# Antibody Fv recognition of a Georgenia heavy-metal-associated domain

Target, a heavy-metal-associated domain-containing protein from Georgenia: MTTTAATRSVFRAEGFSCPSCVAAIEKQVGRLPGVAGVSVKFASGRVEVDHLPDVVTTDEIVTAIGRAGYKAALSAF

Starting Fv, with heavy (HC) and light (LC) chains each numbered sequentially: VH: EVQLVESGGGLVQPGGSLRLSCAASGLTLSYDYMRWVRQAPGKGLEWVSLIRILGRTHYADSVKGRFIISRHNSKNILYLQMNSLRAEDTAVYFCARVQGLFDKEVWGQGTAVTVSA VL: DIQLTQSPSFLSASVGDRVTITCRASQGIGKFLAWYQQKPGRAPKLLIYAASNLESGVPSRFSGSGSGTVFTLTISSLQPEDFATYYCQQSYGKSGTFGQGTKLEIK

Co-folded model of the target and the binder:
Amino acid sequence: MTTTAATRSVFRAEGFSCPSCVAAIEKQVGRLPGVAGVSVKFASGRVEVDHLPDVVTTDEIVTAIGRAGYKAALSAF
Amino acid sequence: EVQLVESGGGLVQPGGSLRLSCAASGLTLSYDYMRWVRQAPGKGLEWVSLIRILGRTHYADSVKGRFIISRHNSKNILYLQMNSLRAEDTAVYFCARVQGLFDKEVWGQGTAVTVSA
Amino acid sequence: DIQLTQSPSFLSASVGDRVTITCRASQGIGKFLAWYQQKPGRAPKLLIYAASNLESGVPSRFSGSGSGTVFTLTISSLQPEDFATYYCQQSYGKSGTFGQGTKLEIK
Repeated sequence: MTTTAATRSVFRAEGFSCPSCVAAIEKQVGRLPGVAGVSVKFASGRVEVDHLPDVVTTDEIVTAIGRAGYKAALSAF
Repeated sequence: EVQLVESGGGLVQPGGSLRLSCAASGLTLSYDYMRWVRQAPGKGLEWVSLIRILGRTHYADSVKGRFIISRHNSKNILYLQMNSLRAEDTAVYFCARVQGLFDKEVWGQGTAVTVSA
Repeated sequence: DIQLTQSPSFLSASVGDRVTITCRASQGIGKFLAWYQQKPGRAPKLLIYAASNLESGVPSRFSGSGSGTVFTLTISSLQPEDFATYYCQQSYGKSGTFGQGTKLEIK
């Protein structure tokens, strides 16, 4: 019996000006199906997303971060 | 208040076509995965179609090639174009916003489609 | 597509009873399973998401458990308003398929 493992993808978001950016990104990304978790680090702009890539792609996650008002790109760290 | 309201259902003959509409208020359709789900009389729920935030679409095998999901972003309306209708497509059709981690799922009240000679 | 099989398909019970409904998936789906309640003529209502999380406004007598391939919905003490049809739905794949349903009726 194999349990499903989410993939962790990491993004760097730009344009953070206040702590409320964290909640905005978490809300927009967290509304996407197949997202199991979202963690945003205000100081670095690091966004970690646990997701099912077949359900929600990194491009869709980047789009959702953009809809929260911040440019983002897929990152290794 | 978040609302989804379906319309466009009715009686149609086999082989005919019908376009269902789902008008959204209190949400922006292009920000969410949206789907159509149907329920034949006395039967269970059947997933029909999905449109993703970047516009990619998916269909149940039973409707693939005959149904087209789409949306009009500025009107905030989701559509289901149903072609080559068959008796087995008779159902109440619901539109729904797909559940995410932090969002409440939203369903419309449904619109009835009857395919009969 | 991922197939979901509910058991039982039909259940007769009395007010106050404890009820358990099982959903089995044709492949592992992690915790990507939801439970819905539907009354005749109404849209489905979400009860449980991510296998075990209670949706806002749903009474605490409802609970869900499981992961992988076997999931349960439990109603700890049946109330008159709980007589309805219950569906599981997977959110692991793109299709979002449903179980066939469990109709819960008054004994």

All structures and outcomes here come from computational prediction, not from measurement.

## HC Asp32Tyr / LC Lys94Phe

HC Asp32Tyr / LC Lys94Phe scores below the starting design, which remains the running best. HC Asp32 forms a salt bridge with target Arg31, whereas tyrosine hydrogen-bonds to that arginine and lies against it. LC Phe94 rests on target Asp54 and Val55, where lysine only grazed Asp54. The added contact may not repay the lost charge pairing, although either mutation could be responsible.

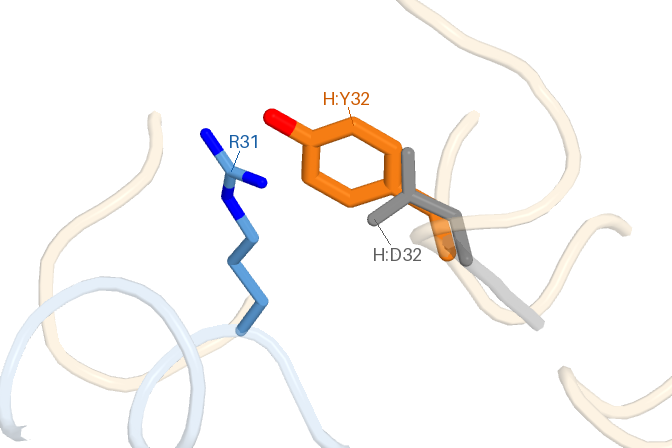
HC Asp32Tyr beside target Arg31, with the old side chain gray, the new one orange and target residues blue. Here and below, any dashes link polar atoms that lie close in one sampled model; the text counts only contacts that most of the models share.

## HC Asp32Ser / Leu54Arg

The calculation strongly disfavors HC Asp32Ser / Leu54Arg and finds no reliable binding mode. Serine cannot supply the negative charge that paired with target Arg31. Arginine replaces a compact leucine that lay across target Asp59, Glu60 and Thr63, and acidic neighbors evidently do not guarantee a benefit from positive charge.

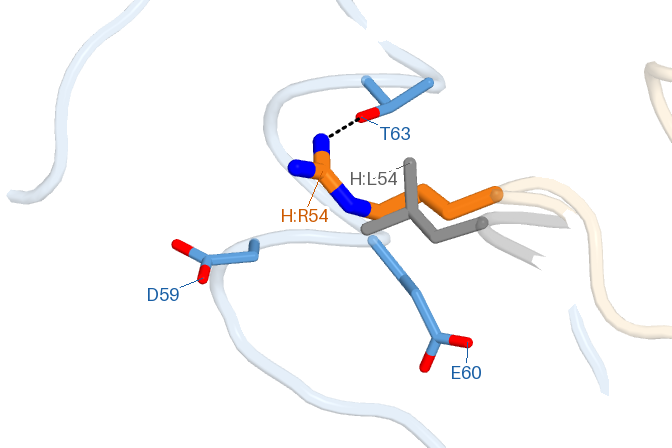
HC Leu54Arg with target Asp59, Glu60 and Thr63.

## HC Tyr33Lys / LC Phe32Tyr

HC Tyr33Lys / LC Phe32Tyr brings a large predicted loss, leaving the complex too uncertain to interpret. In the running best, HC Tyr33 packs against target Pro33 and Glu60 while hydrogen-bonding to Glu60 and the Val55 backbone. A flexible lysine is unlikely to reproduce this combination of flat surface and fixed polar group. The LC mutation adds a hydroxyl to a ring that contacted target Gly34 and Leu52.

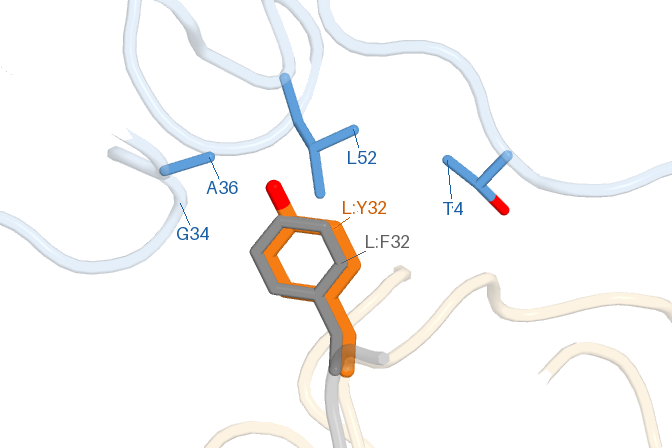
LC Phe32Tyr superimposed on the earlier design's pose, with target Thr4, Gly34, Ala36 and Leu52.

## HC Asp32Tyr / Arg52Glu

HC Asp32Tyr / Arg52Glu scores far below the running best, and its placement is unresolved. HC Arg52 donates a hydrogen bond to the target Val55 backbone and forms a salt bridge with target Glu60. Glutamate can do neither and would face a like charge. Since Asp32Tyr allowed a defined complex in the first candidate, the charge reversal is the likelier cause.

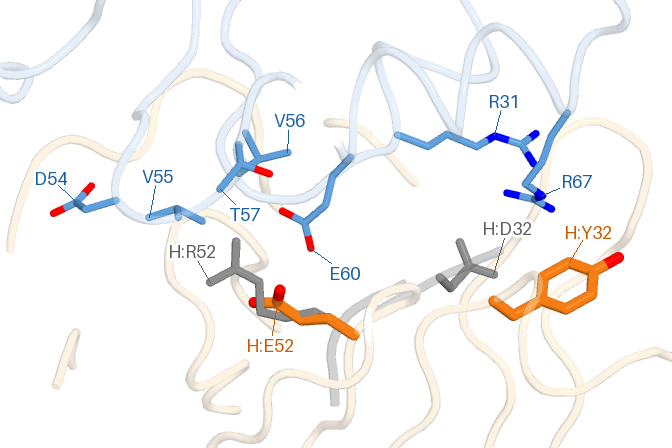
HC Arg52Glu and Asp32Tyr with target Arg31, Asp54, Val55, Val56, Thr57, Glu60 and Arg67.

## HC Gly100Arg / LC Phe32Ile

HC Gly100Arg / LC Phe32Ile is predicted to impair binding severely, with no dependable orientation. HC Gly100 skims target residues Gly30 to Pro33, where a long, charged side chain may not fit. Isoleucine removes the aromatic face that LC Phe32 presented to target Gly34 and Leu52. The two effects cannot be separated.

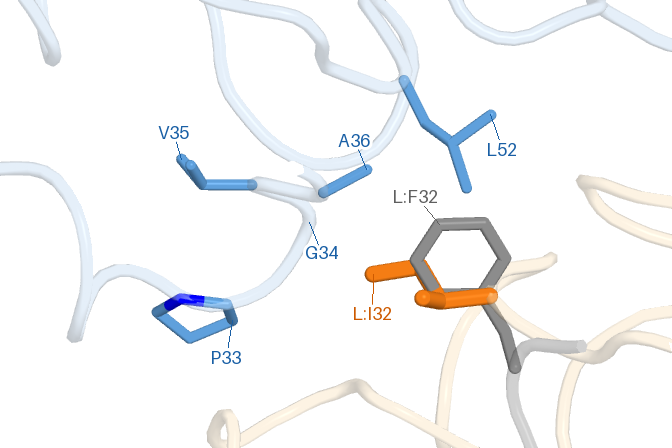
LC Phe32Ile with target Pro33, Gly34, Val35, Ala36 and Leu52.

## LC Gly93Ser / Lys94Arg

LC Gly93Ser / Lys94Arg is favored by the calculation and becomes the running best. In CDR-L3, Arg94 hydrogen-bonds to the backbone of target Asp54, a residue that lysine only brushed. Ser93, like the glycine before it, makes marginal contact with target Val55. The reach and multiple donors of arginine plausibly explain the gain, though serine might also influence the loop's shape.

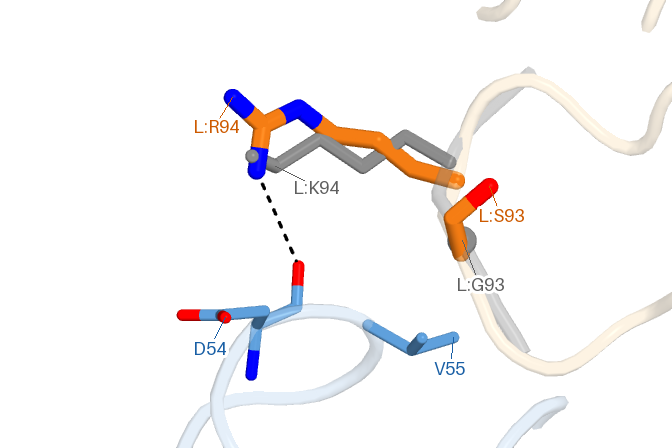
LC Lys94Arg and Gly93Ser with target Asp54 and Val55.

## HC Tyr33Leu / Leu54Ala

HC Tyr33Leu / Leu54Ala is predicted to be highly deleterious and yields no trustworthy complex. Leucine at HC 33 remains hydrophobic but cannot hydrogen-bond to target Glu60 or the Val55 backbone. Alanine at HC 54 removes most of the side chain that covered target Asp59, Glu60 and Thr63. Together they probably strip too much from around Glu60.

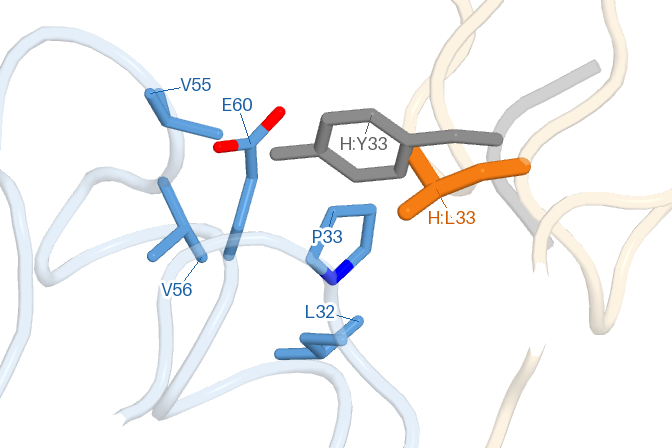
HC Tyr33Leu superimposed on the earlier design's pose, with target Leu32, Pro33, Val55, Val56 and Glu60.

## HC Ile53Asn / LC Tyr92His

With HC Ile53Asn / LC Tyr92His, the candidate scores far below the running best and has no well-defined pose. HC Ile53 sits against target Leu32, Glu60 and Thr63, and LC Tyr92 against target Leu52. Each mutation puts a more polar side chain beside a target leucine, which offers it no side-chain hydrogen bond. Either could weaken the modelled packing.

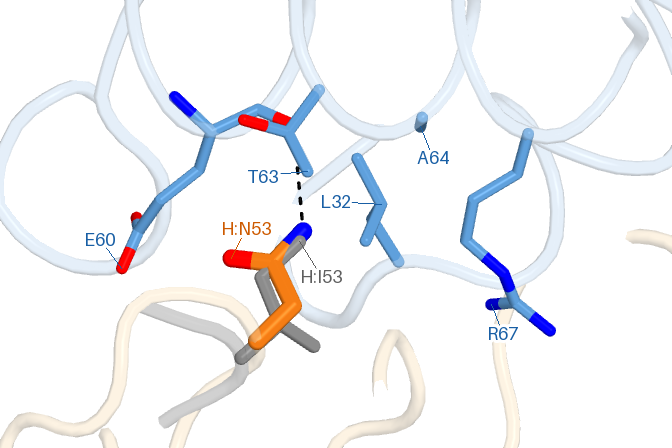
HC Ile53Asn with target Leu32, Glu60, Thr63, Ala64 and Arg67.

## HC Arg52Asn / Leu54Trp

HC Arg52Asn / Leu54Trp is heavily disfavored by the calculation, which cannot place the Fv with confidence. Asparagine lacks the charge that paired with target Glu60 and is probably too short to reach the Val55 backbone. Tryptophan adds considerable bulk where leucine met the target helix at Asp59, Glu60 and Thr63. Both changes may disturb the fit of CDR-H2.

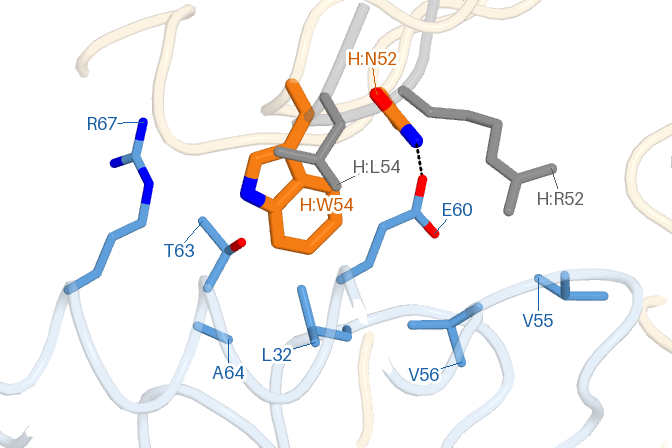
HC Leu54Trp and Arg52Asn with target Leu32, Val55, Val56, Glu60, Thr63, Ala64 and Arg67.

## HC Leu54Arg / LC Phe32Tyr

HC Leu54Arg / LC Phe32Tyr gives a predicted loss. HC Arg54 keeps leucine's contacts with target Asp59, Glu60 and Thr63 and adds a hydrogen bond to Thr63, but forms no salt bridge with either acid. LC Tyr32 retains target Leu52 and loses Gly34. The cost may lie in that reduced coverage, or in partly burying a charge without a partner.

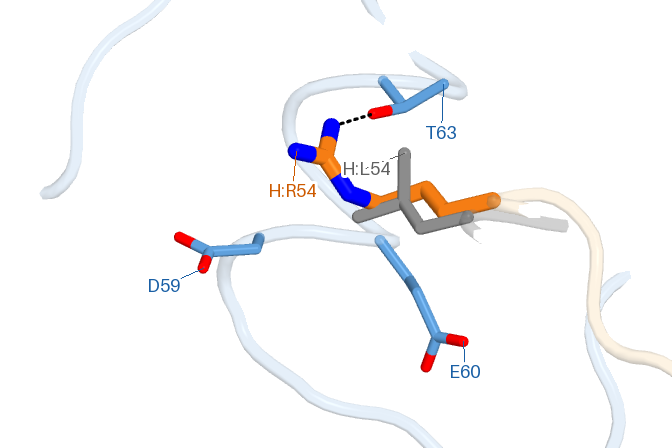
HC Leu54Arg with target Asp59, Glu60 and Thr63.

## HC Leu101His / LC Arg94His

HC Leu101His / LC Arg94His is predicted to impair binding greatly. HC His101 preserves the main-chain hydrogen bond and packing with target Gly30, but loses leucine's contact with target Ala36. LC His94 gives up the bond to the target Asp54 backbone. Elsewhere, LC Phe32 gains target Ala36, while HC Ile53 leaves target Leu32 and HC Leu54 leaves target Thr63, suggesting a shift across the interface.

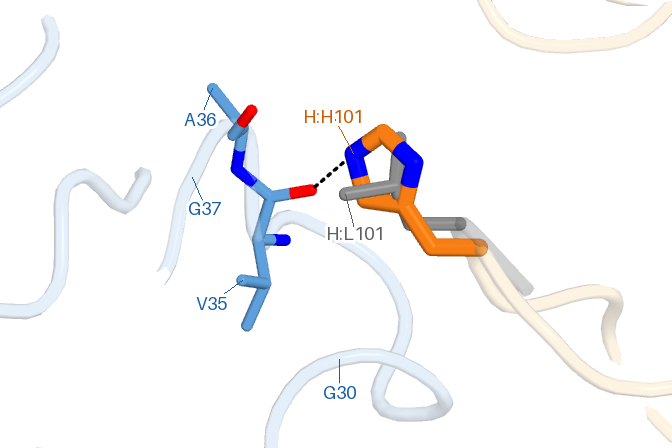
HC Leu101His with target Gly30, Val35, Ala36 and Gly37.

## HC Asp32Tyr / Leu101Lys

A large predicted loss follows HC Asp32Tyr / Leu101Lys. Tyrosine again exchanges the salt bridge to target Arg31 for a hydrogen bond and packing. Lysine, like histidine, holds on to target Gly30 but loses Ala36. The main-chain bond at HC 101 thus survives both substitutions, while the contact with Ala36 appears to need a nonpolar side chain.

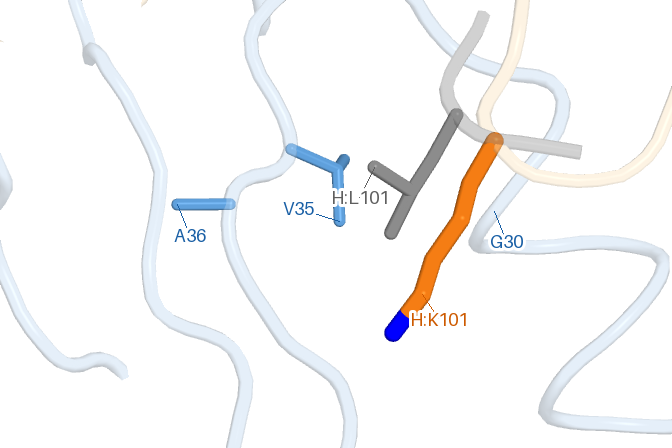
HC Leu101Lys with target Gly30, Val35 and Ala36.

## HC Phe102Thr / LC Ser91Lys

HC Phe102Thr / LC Ser91Lys is predicted to be beneficial, and both mutations join the running best. HC Phe102 lay against target Glu26 and Gly30. Threonine relinquishes Glu26, keeps the packing and main-chain bond at Gly30, and adds hydrogen bonds to the backbone of target Lys27 and Arg31. A small hydroxyl-bearing residue seems well suited to the exposed backbone near the end of this helix.

LC Lys91, like serine, is only loosely near target Leu52 and Val55, so its contacts reveal no contribution. The gain comes despite LC Phe32 losing target Gly34.

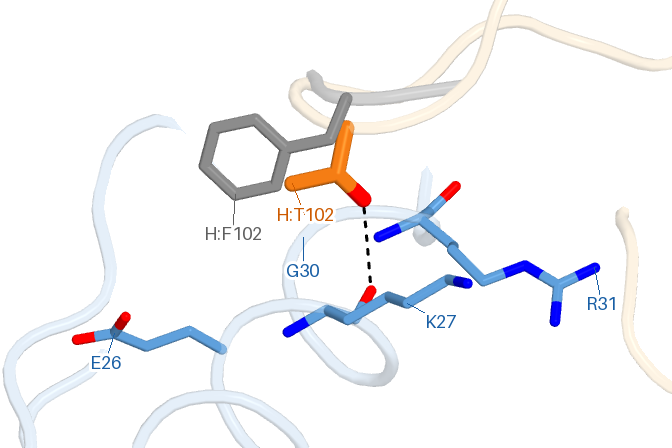
HC Phe102Thr with target Glu26, Lys27, Gly30 and Arg31.

## HC Gln99Gly / LC Phe32Trp

HC Gln99Gly / LC Phe32Trp scores above the running best and replaces it. LC Phe32 had been resting on target Thr4 and Leu52, and the broader indole instead spans Gly34, Ala36 and Leu52. HC 99 remains at the fringe of the interface, but HC Asp103 gains a salt bridge to target Lys27. Wider aromatic coverage and a CDR-H3 loop relaxed by glycine are both plausible contributors.

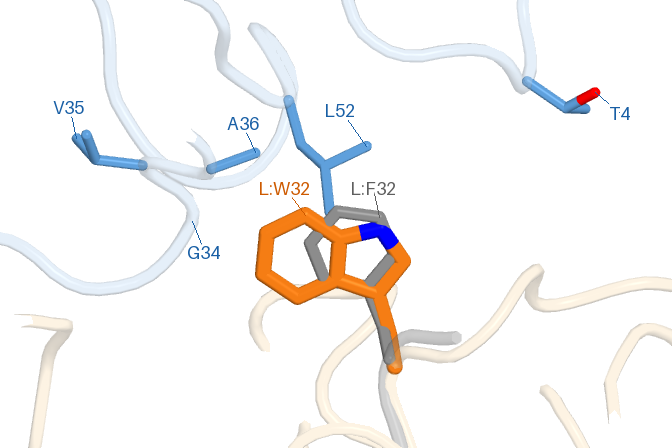
LC Phe32Trp with target Thr4, Gly34, Val35, Ala36 and Leu52.

## HC Leu54Phe / Gly99Thr

HC Leu54Phe / Gly99Thr scores far below the running best. Phenylalanine contacts the same target residues as leucine, and threonine, like glycine, only grazes target Arg31 and Pro33, so local contacts do not explain the result. Elsewhere, HC Tyr33 loses its bond to the target Val55 backbone, HC Ile53 loses target Leu32, and HC Asp103 loses target Lys27. New contacts, including a main-chain bond from HC Gly100 to target Arg31, apparently fail to compensate. Added bulk at either site may displace the loops.

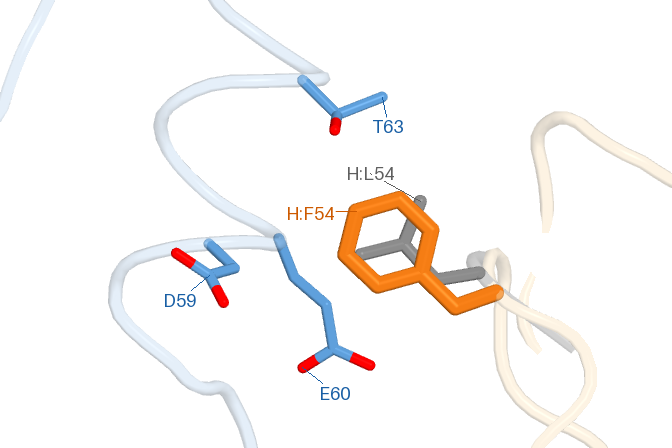
HC Leu54Phe with target Asp59, Glu60 and Thr63.

## The resulting design

The overall best carries HC Gln99Gly / Phe102Thr and LC Phe32Trp / Ser91Lys / Gly93Ser / Lys94Arg. It scores far above the starting design, with a confidently predicted interface.

Final sequence: VH: EVQLVESGGGLVQPGGSLRLSCAASGLTLSYDYMRWVRQAPGKGLEWVSLIRILGRTHYADSVKGRFIISRHNSKNILYLQMNSLRAEDTAVYFCARVGGLTDKEVWGQGTAVTVSA VL: DIQLTQSPSFLSASVGDRVTITCRASQGIGKWLAWYQQKPGRAPKLLIYAASNLESGVPSRFSGSGSGTVFTLTISSLQPEDFATYYCQQKYSRSGTFGQGTKLEIK

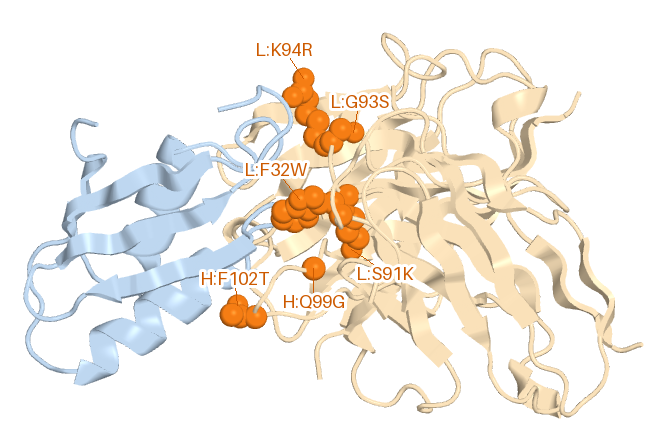
The whole final complex, with the target pale blue, the binder pale orange and side chains that differ from the start as orange spheres.

## What the target wants

Because mutations were made in pairs, preferences at single positions are inferences. Around target Glu60, the predictions favor keeping HC Tyr33 and Arg52, which engage both that carboxylate and the Val55 backbone, alongside aliphatic HC Ile53 and Leu54. Target Arg31 is best met by the acidic HC Asp32 and Asp103, the latter also pairing with target Lys27.

Along target Lys27 to Ala36, the predictions favor glycine at HC 99 and 100, nonpolar leucine at HC 101 and a small hydrogen-bonding threonine at HC 102. On the light chain, they favor a broad aromatic at LC 32, tyrosine at LC 92 against target Leu52, and arginine at LC 94 to reach the target Asp54 backbone.

The calculation disfavors candidates that remove the charge at HC 32 or 52, replace HC Tyr33, put polar side chains at HC 53 or 101, or make HC 54 smaller, aromatic or charged. Its gains come with the existing salt bridges intact, new hydrogen bonds to exposed target backbone, and wider coverage of the target's Gly34 to Ala36 stretch.